Scientist: The target is a YCII-related domain-containing protein from Actinomycetes, possibly a single domain of it: MKYILLAYTNKADWDSVDIESPEFLAMCQFYEDLGKELTESGEFVATEGLAHPSLTTTVRKGEGGAVAVDGPYAESKEVLASYAIVDTASHDRAVEIAARIAEAVGDTIEIRPIPDGAEGSVPADGAAPAGS

The starting minibinder is: SNNDSSFLSKFVLNIVIEKLEEKDLDERKRILNSILDELKKSDVDVSDLEDRIVKVFSDEEDRKEVRKKFKDLKKVREERRRRQ

This is the structural model for those sequences.
Amino acid sequence: MKYILLAYTNKADWDSVDIESPEFLAMCQFYEDLGKELTESGEFVATEGLAHPSLTTTVRKGEGGAVAVDGPYAESKEVLASYAIVDTASHDRAVEIAARIAEAVGDTIEIRPIPDGAEGSVPADGAAPAGS
Amino acid sequence: SNNDSSFLSKFVLNIVIEKLEEKDLDERKRILNSILDELKKSDVDVSDLEDRIVKVFSDEEDRKEVRKKFKDLKKVREERRRRQ
Repeated sequence: MKYILLAYTNKADWDSVDIESPEFLAMCQFYEDLGKELTESGEFVATEGLAHPSLTTTVRKGEGGAVAVDGPYAESKEVLASYAIVDTASHDRAVEIAARIAEAVGDTIEIRPIPDGAEGSVPADGAAPAGS
Repeated sequence: SNNDSSFLSKFVLNIVIEKLEEKDLDERKRILNSILDELKKSDVDVSDLEDRIVKVFSDEEDRKEVRKKFKDLKKVREERRRRQ
């Protein structure tokens, strides 16, 4: 099943990062090594790094149509920095991958399944009383 | 091969580009040399980094110099791998 891993980072840490430090290079090396591992195992699907949150545009429905406003929808000390999509045999495997990222980088990782309809997803196909 | 494995460094790449764009030309060149010295010690895929860093420089001569520095990096890495 596919899972999205949403990486949230502390905004102050992002703003103060030292790209000349050996610690920053170690983070780059960690991501490279993880990417190779997941590609070799067939678990890698996609990833993107996002720009600084100051470049965010929020679009909302307004009375006269859509309205675009500069800045994030909600103010937070932790901001979405990147995402990855992995295809793993279990939720526990997706948690294991996310834990390695959190420990190596210090980000908080939110994991959400992406149902494809073939994996026995309950909410879309099942008779389960999911409260919808 | 054009495998897809370099993707996970894309977040850090965006930070590098952002920090370079904040600097003047002389400081960009100094920081780039510092980063390249560290990259000589690693096998981190630099293909996306090279293309994006080149675009940070507006002058064509500077862009050519940046490309040359990445060629030299690749040669240093190649020699290191042969000795291992």

Where do they meet?

Colleague: The binder's opening loop and first two helices cover a target surface that includes helical residues Trp14, Phe24 and Tyr31, loop residue Glu20, and strand residues Thr47 to Leu50. All structures and binding effects here are computed, not measured.

Scientist: Taking the starting design as the reference, what does Asp4→Trp + Arg30→Tyr do?

Colleague: It gives a poorer predicted binder. Asp4 lies against target Phe44 and Arg30 forms a salt bridge with target Glu20, which tyrosine cannot replace. The candidate has no reliable pose, so the cause is uncertain.

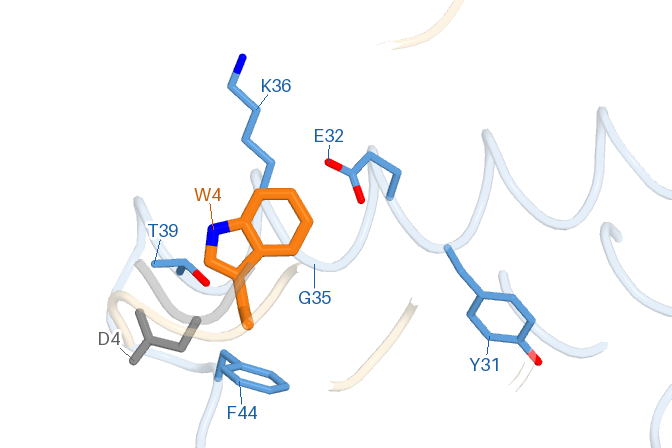
Asp4→Trp near target Lys36 and Phe44, with the old side chain gray, the new one orange and target residues blue. Dashes in these pictures mark polar contacts in a single prediction; a bond that most other predictions lack is treated as absent in the text.

Scientist: And Phe11→Val + Ile15→Phe, in the first helix?

Colleague: Predicted binding hardly moves. Val11 keeps target Ser82 but trades Ala81 for Tyr31, while Phe15 adds target Trp14 and Val17 to Phe24. One side chain shrinks as the other grows, so their effects may cancel.

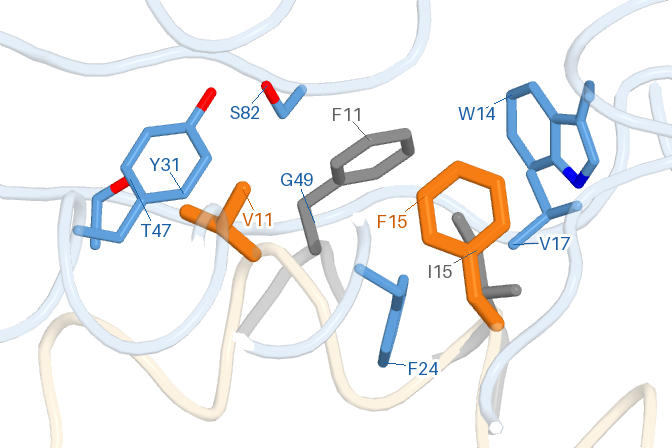
Phe11→Val + Ile15→Phe with target Trp14, Phe24, Tyr31 and Ser82.

Scientist: What about Ser6→Phe + Phe11→Trp?

Colleague: This is a comparable predicted binder. Ser6 only grazes target Glu32, whereas Phe6 rests on Gly35 and Phe44. Trp11 reaches target Trp14 and Met27, keeping Ala81 but losing Ser82. The extra aromatic bulk brings no net benefit.

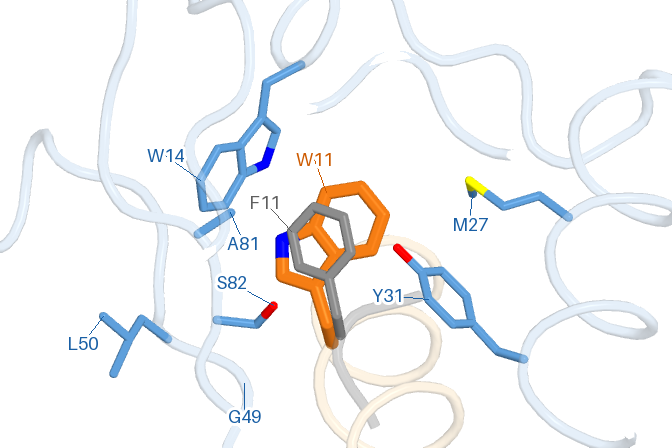
Phe11→Trp with target Trp14, Met27, Ala81 and Ser82.

Scientist: How does Phe7→Leu + Val44→Glu fare?

Colleague: It is level with the reference in predicted binding. Leu7 stays against target Phe44, exchanging Gly35 and Thr47 for Leu34, Leu38 and Ala84. Glu44 makes closer contact with target Glu32 than valine does, but like charges may offset that.

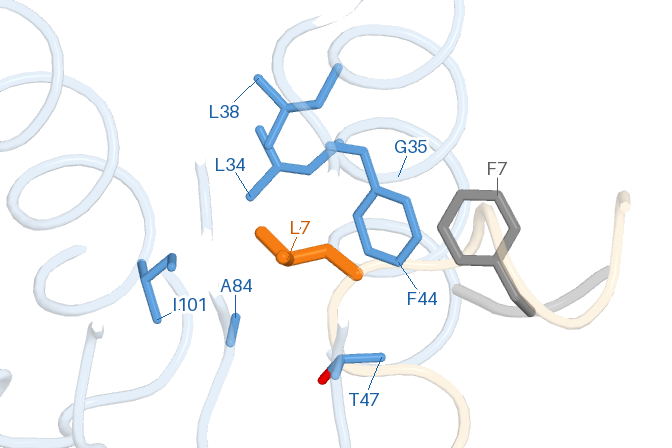
Phe7→Leu, old binder overlaid on the new pose, with target Leu34, Leu38, Phe44 and Ala84.

Scientist: Take Val16→Ile + Val44→Ile.

Colleague: That makes a far better predicted binder, and the new reference. Ile16, in the first helix, keeps valine's target partners, Ile19 and Phe24. In a binder loop, Val44 merely brushes target Gln29 and Glu32, while Ile44 settles against both and Cys28. An extra carbon at each position plausibly fills space without adding charge, though the credit cannot be divided.

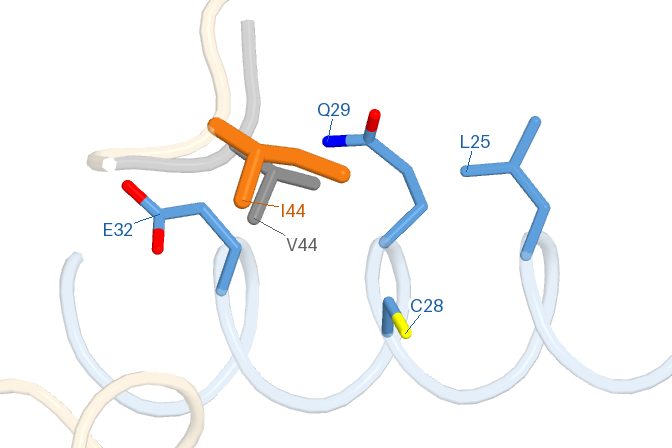
Val44→Ile with target Cys28, Gln29 and Glu32.

Scientist: Where does Leu8→Gly + Glu38→Lys land?

Colleague: It is a better predicted binder and becomes the reference. Leu8 touches target Cys28, whereas Gly8 only skims Tyr31 and Thr47, and neighboring binder Phe7 gains target Ile101. In the second helix, residue 38 swaps contact with target Leu25 for a hydrogen bond to Glu20's backbone. Glycine may let the loop resettle, and lysine may suit the acidic surroundings.

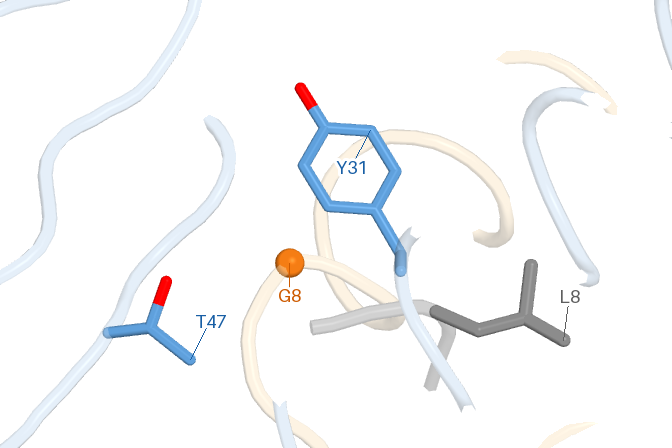
Leu8→Gly, old binder overlaid on the new pose, with target Tyr31 and Thr47.

Scientist: What happens with Glu18→Ile + Asp43→Asn?

Colleague: The result is a much poorer predicted binder. Glu18, in the first helix, hydrogen-bonds to target Trp14 and touches His52. Isoleucine contacts both, plus Ala51, but cannot make that bond. Loop residue 43 stays marginal, near target Glu32. The lost bond is a plausible cause, though either substitution could matter.

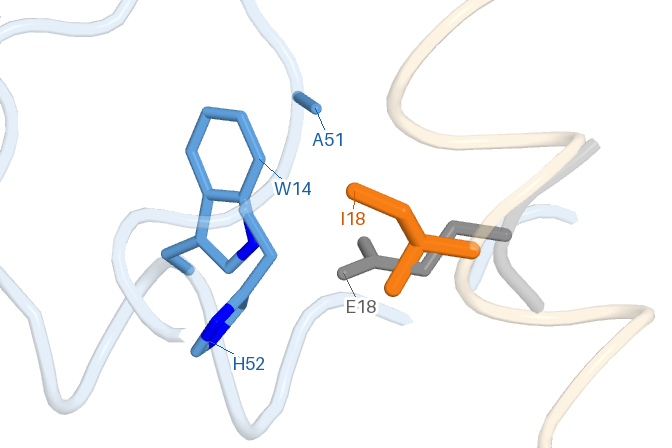
Glu18→Ile with target Trp14, Ala51 and His52.

Scientist: And Phe7→Met + Lys10→Asn?

Colleague: Predicted binding is essentially unchanged. Met7 retains hydrophobic contact with target Leu34, Phe44 and Ala84. Asn10 gives up lysine's salt bridge to target Glu48 and its hydrogen bond to Thr47's backbone, so those appear dispensable in this pairing.

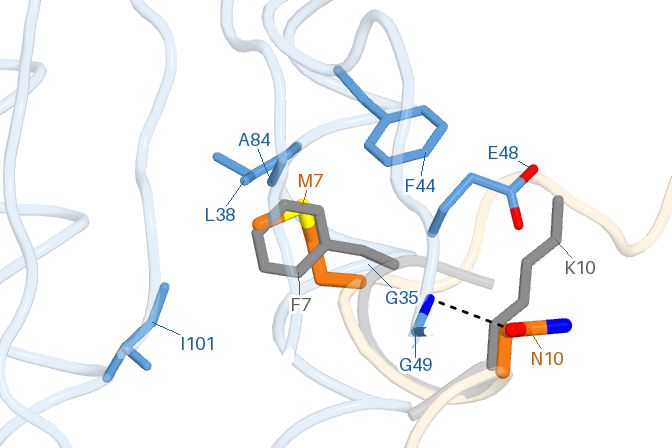
Phe7→Met + Lys10→Asn with target Phe44, Glu48 and Ala84.

Scientist: How about Lys10→Met + Leu39→Thr?

Colleague: A poorer predicted binder comes out. Met10 loses the same bonds, and Thr39 loses leucine's faint contact with target Leu25. Binder Asp45 also drops its backbone hydrogen bond to target Glu32. Since the Asn10 candidate holds level, the missing salt bridge alone is an unlikely explanation.

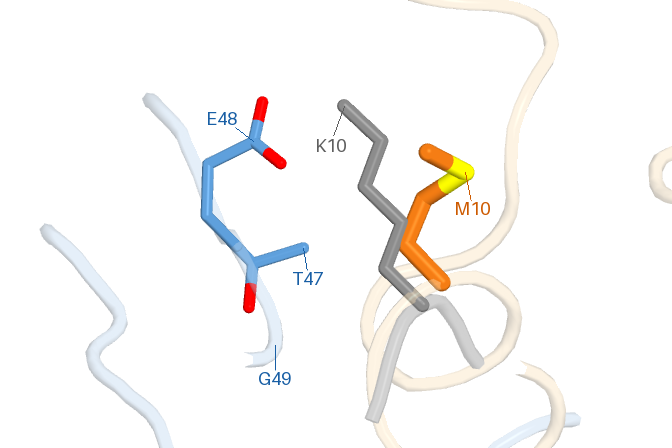
Lys10→Met with target Thr47, Glu48 and Gly49.

Scientist: What comes of Ser34→Met + Asp45→Glu?

Colleague: That candidate is a far poorer predicted binder. In the second helix, Met34 still touches target Glu20 but lacks serine's hydrogen bond to it, and binder Ile16 and Ile35 lose target Ile19. Glu45 preserves the backbone bond to target Glu32. Methionine's bulk may disturb the fit, though its effect is not isolated.

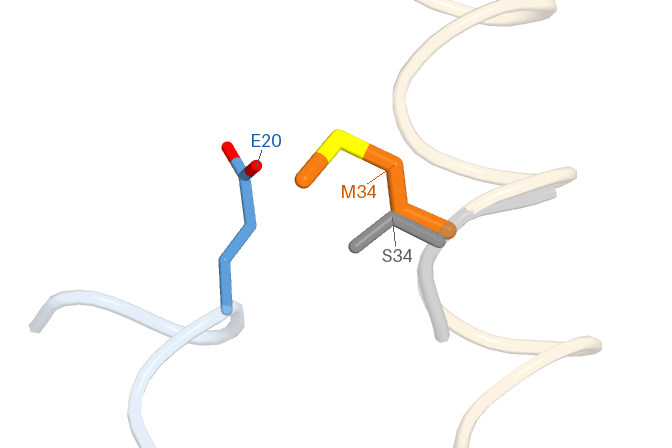
Ser34→Met with target Glu20.

Scientist: Consider Asn3→Gln + Ile15→Tyr.

Colleague: It is a poorer predicted binder than the reference. Neither residue at position 3 holds a steady contact. Tyr15 adds target Trp14 and Val17 to Phe24, as Phe15 does, while binder Phe7 loses target Ile101. The hydroxyl may suit this hydrophobic patch badly, but the phenylalanine candidate differs elsewhere too.

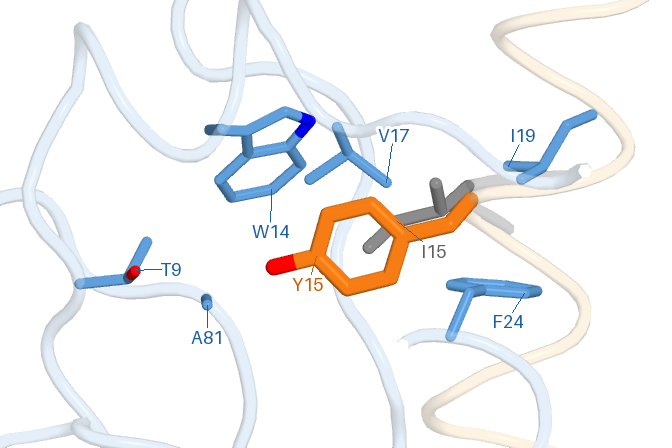
Ile15→Tyr with target Trp14, Val17 and Phe24.

Scientist: What does Ser5→Asn + Glu18→His give?

Colleague: Again, a poorer predicted binder. Residue 5, in the opening loop, leaves target Phe44 and just grazes Lys36. Histidine can form hydrogen bonds, yet His18 loses glutamate's bond to target Trp14 and its contact with His52, perhaps because its shape is unsuitable.

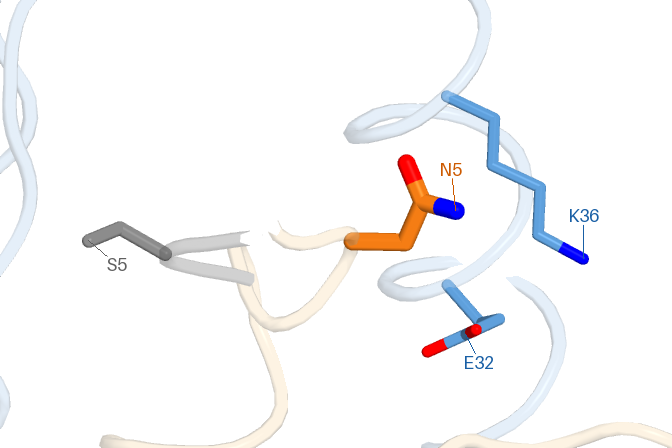
Ser5→Asn, old binder overlaid on the new pose, with target Glu32 and Lys36.

Scientist: And Glu18→Leu + Asp43→Leu?

Colleague: This one is a much poorer predicted binder. Leu18 rests only on target Ala51, and Leu43 remains peripheral near target Gln29, Glu32 and Lys36. Each Glu18 replacement so far loses the Trp14 bond, suggesting it matters, although each comes with another substitution.

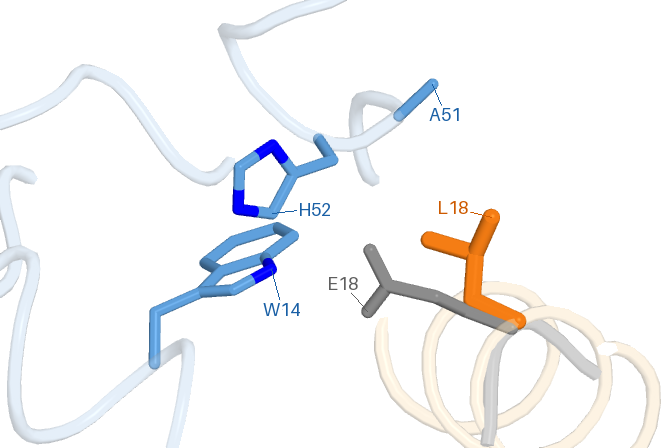
Glu18→Leu with target Trp14, Ala51 and His52.

Scientist: How does Ile15→Pro + Asp43→Gln compare?

Colleague: It is far poorer as a predicted binder. Pro15 still meets target Phe24, but proline lacks a backbone NH and may distort the helix; binder Phe11 loses target Trp14 and Ala81. Gln43 scarcely reaches the target. Still, every Asp43 replacement accompanies a large drop, which its weak contacts do not explain.

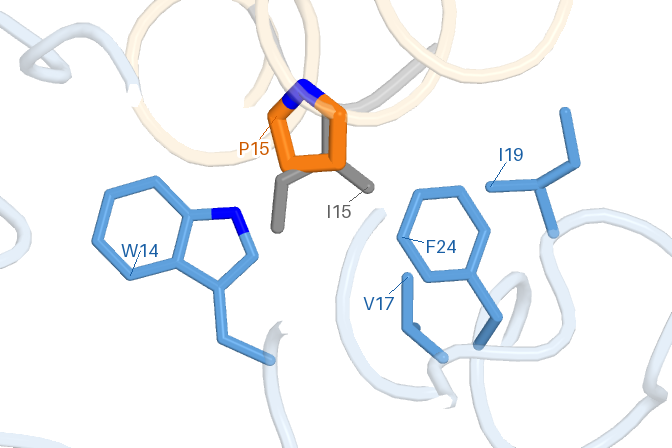
Ile15→Pro with target Trp14, Val17, Ile19 and Phe24.

Scientist: What about Val12→Leu + Asp45→Ser?

Colleague: The pair yields a better predicted binder, which takes over as the reference. Leu12, in the first helix, keeps target Met27, Cys28 and Tyr31 and also reaches Phe24. Ser45 retains the backbone bond to target Glu32 while removing a nearby negative charge. Fuller packing and reduced repulsion could both contribute.

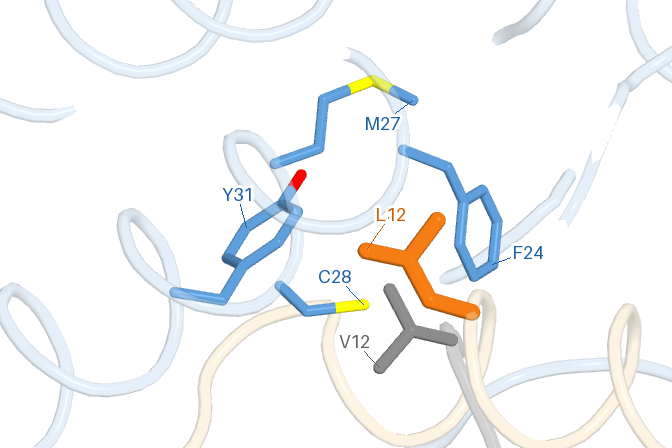
Val12→Leu with target Phe24, Met27, Cys28 and Tyr31.

Scientist: And Phe11→Lys + Asp48→Glu?

Colleague: It is neither a better nor a poorer predicted binder. Lys11 keeps target Ala81 and Ser82 and loses Trp14, but hydrogen-bonds to Thr9 and forms a salt bridge with Asp107. Polar bonds may compensate for the missing ring. Binder residue 48, in the third helix, has no lasting target contact either way.

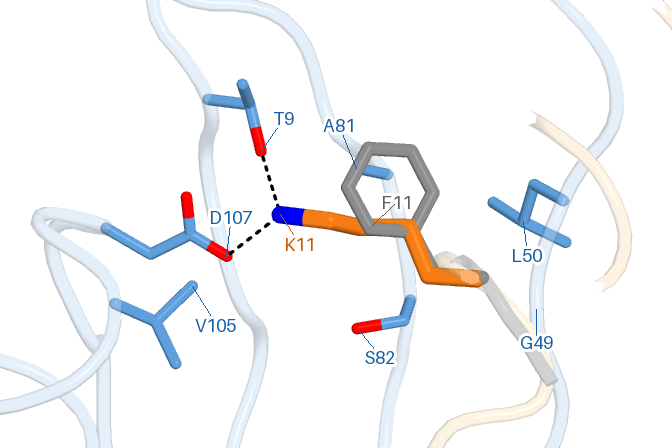
Phe11→Lys with target Thr9, Ala81, Ser82 and Asp107.

Scientist: Which design is best overall?

Colleague: The one carrying Leu8→Gly + Val12→Leu + Val16→Ile + Glu38→Lys + Val44→Ile + Asp45→Ser. It is a far better predicted binder than the start, with a confidently modelled interface: SNNDSSFGSKFLLNIIIEKLEEKDLDERKRILNSILDKLKKSDISVSDLEDRIVKVFSDEEDRKEVRKKFKDLKKVREERRRRQ

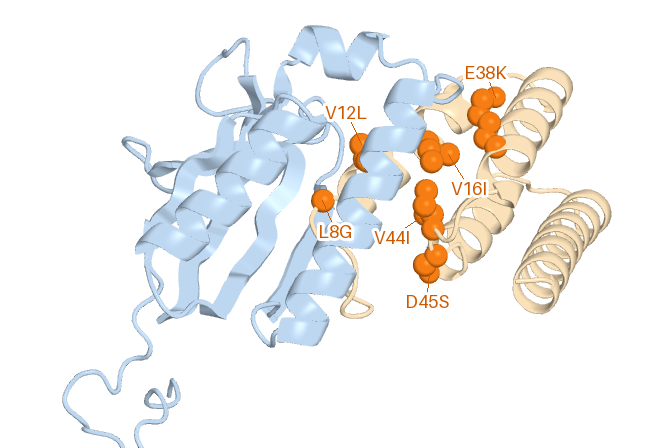
The final complex, target pale blue and binder pale orange, with side chains that differ from the start as orange spheres.

Scientist: So what does this target want?

Colleague: The predictions favor aliphatic side chains at binder Leu12, Ile15 and Ile16 around target Phe24, and Ile44 against target Cys28 and Gln29. Binder position 7 accepts phenylalanine, leucine or methionine near target Leu34, with glycine next door at 8. Position 11 tolerates varied chemistry.

Among polar residues, they favor binder Glu18 bonding to target Trp14, binder Arg30, Ser34 and Lys38 around target Glu20, and serine at 45. Binder Asp43, which hydrogen-bonds to target Gln29 in the final model, also looks worth keeping.

Because the substitutions come in pairs, single-position lessons are inferences. With that limit, the predictions argue against proline or tyrosine at binder position 15, and against trading the hydrogen bonds at 18 and 34 for hydrophobic bulk.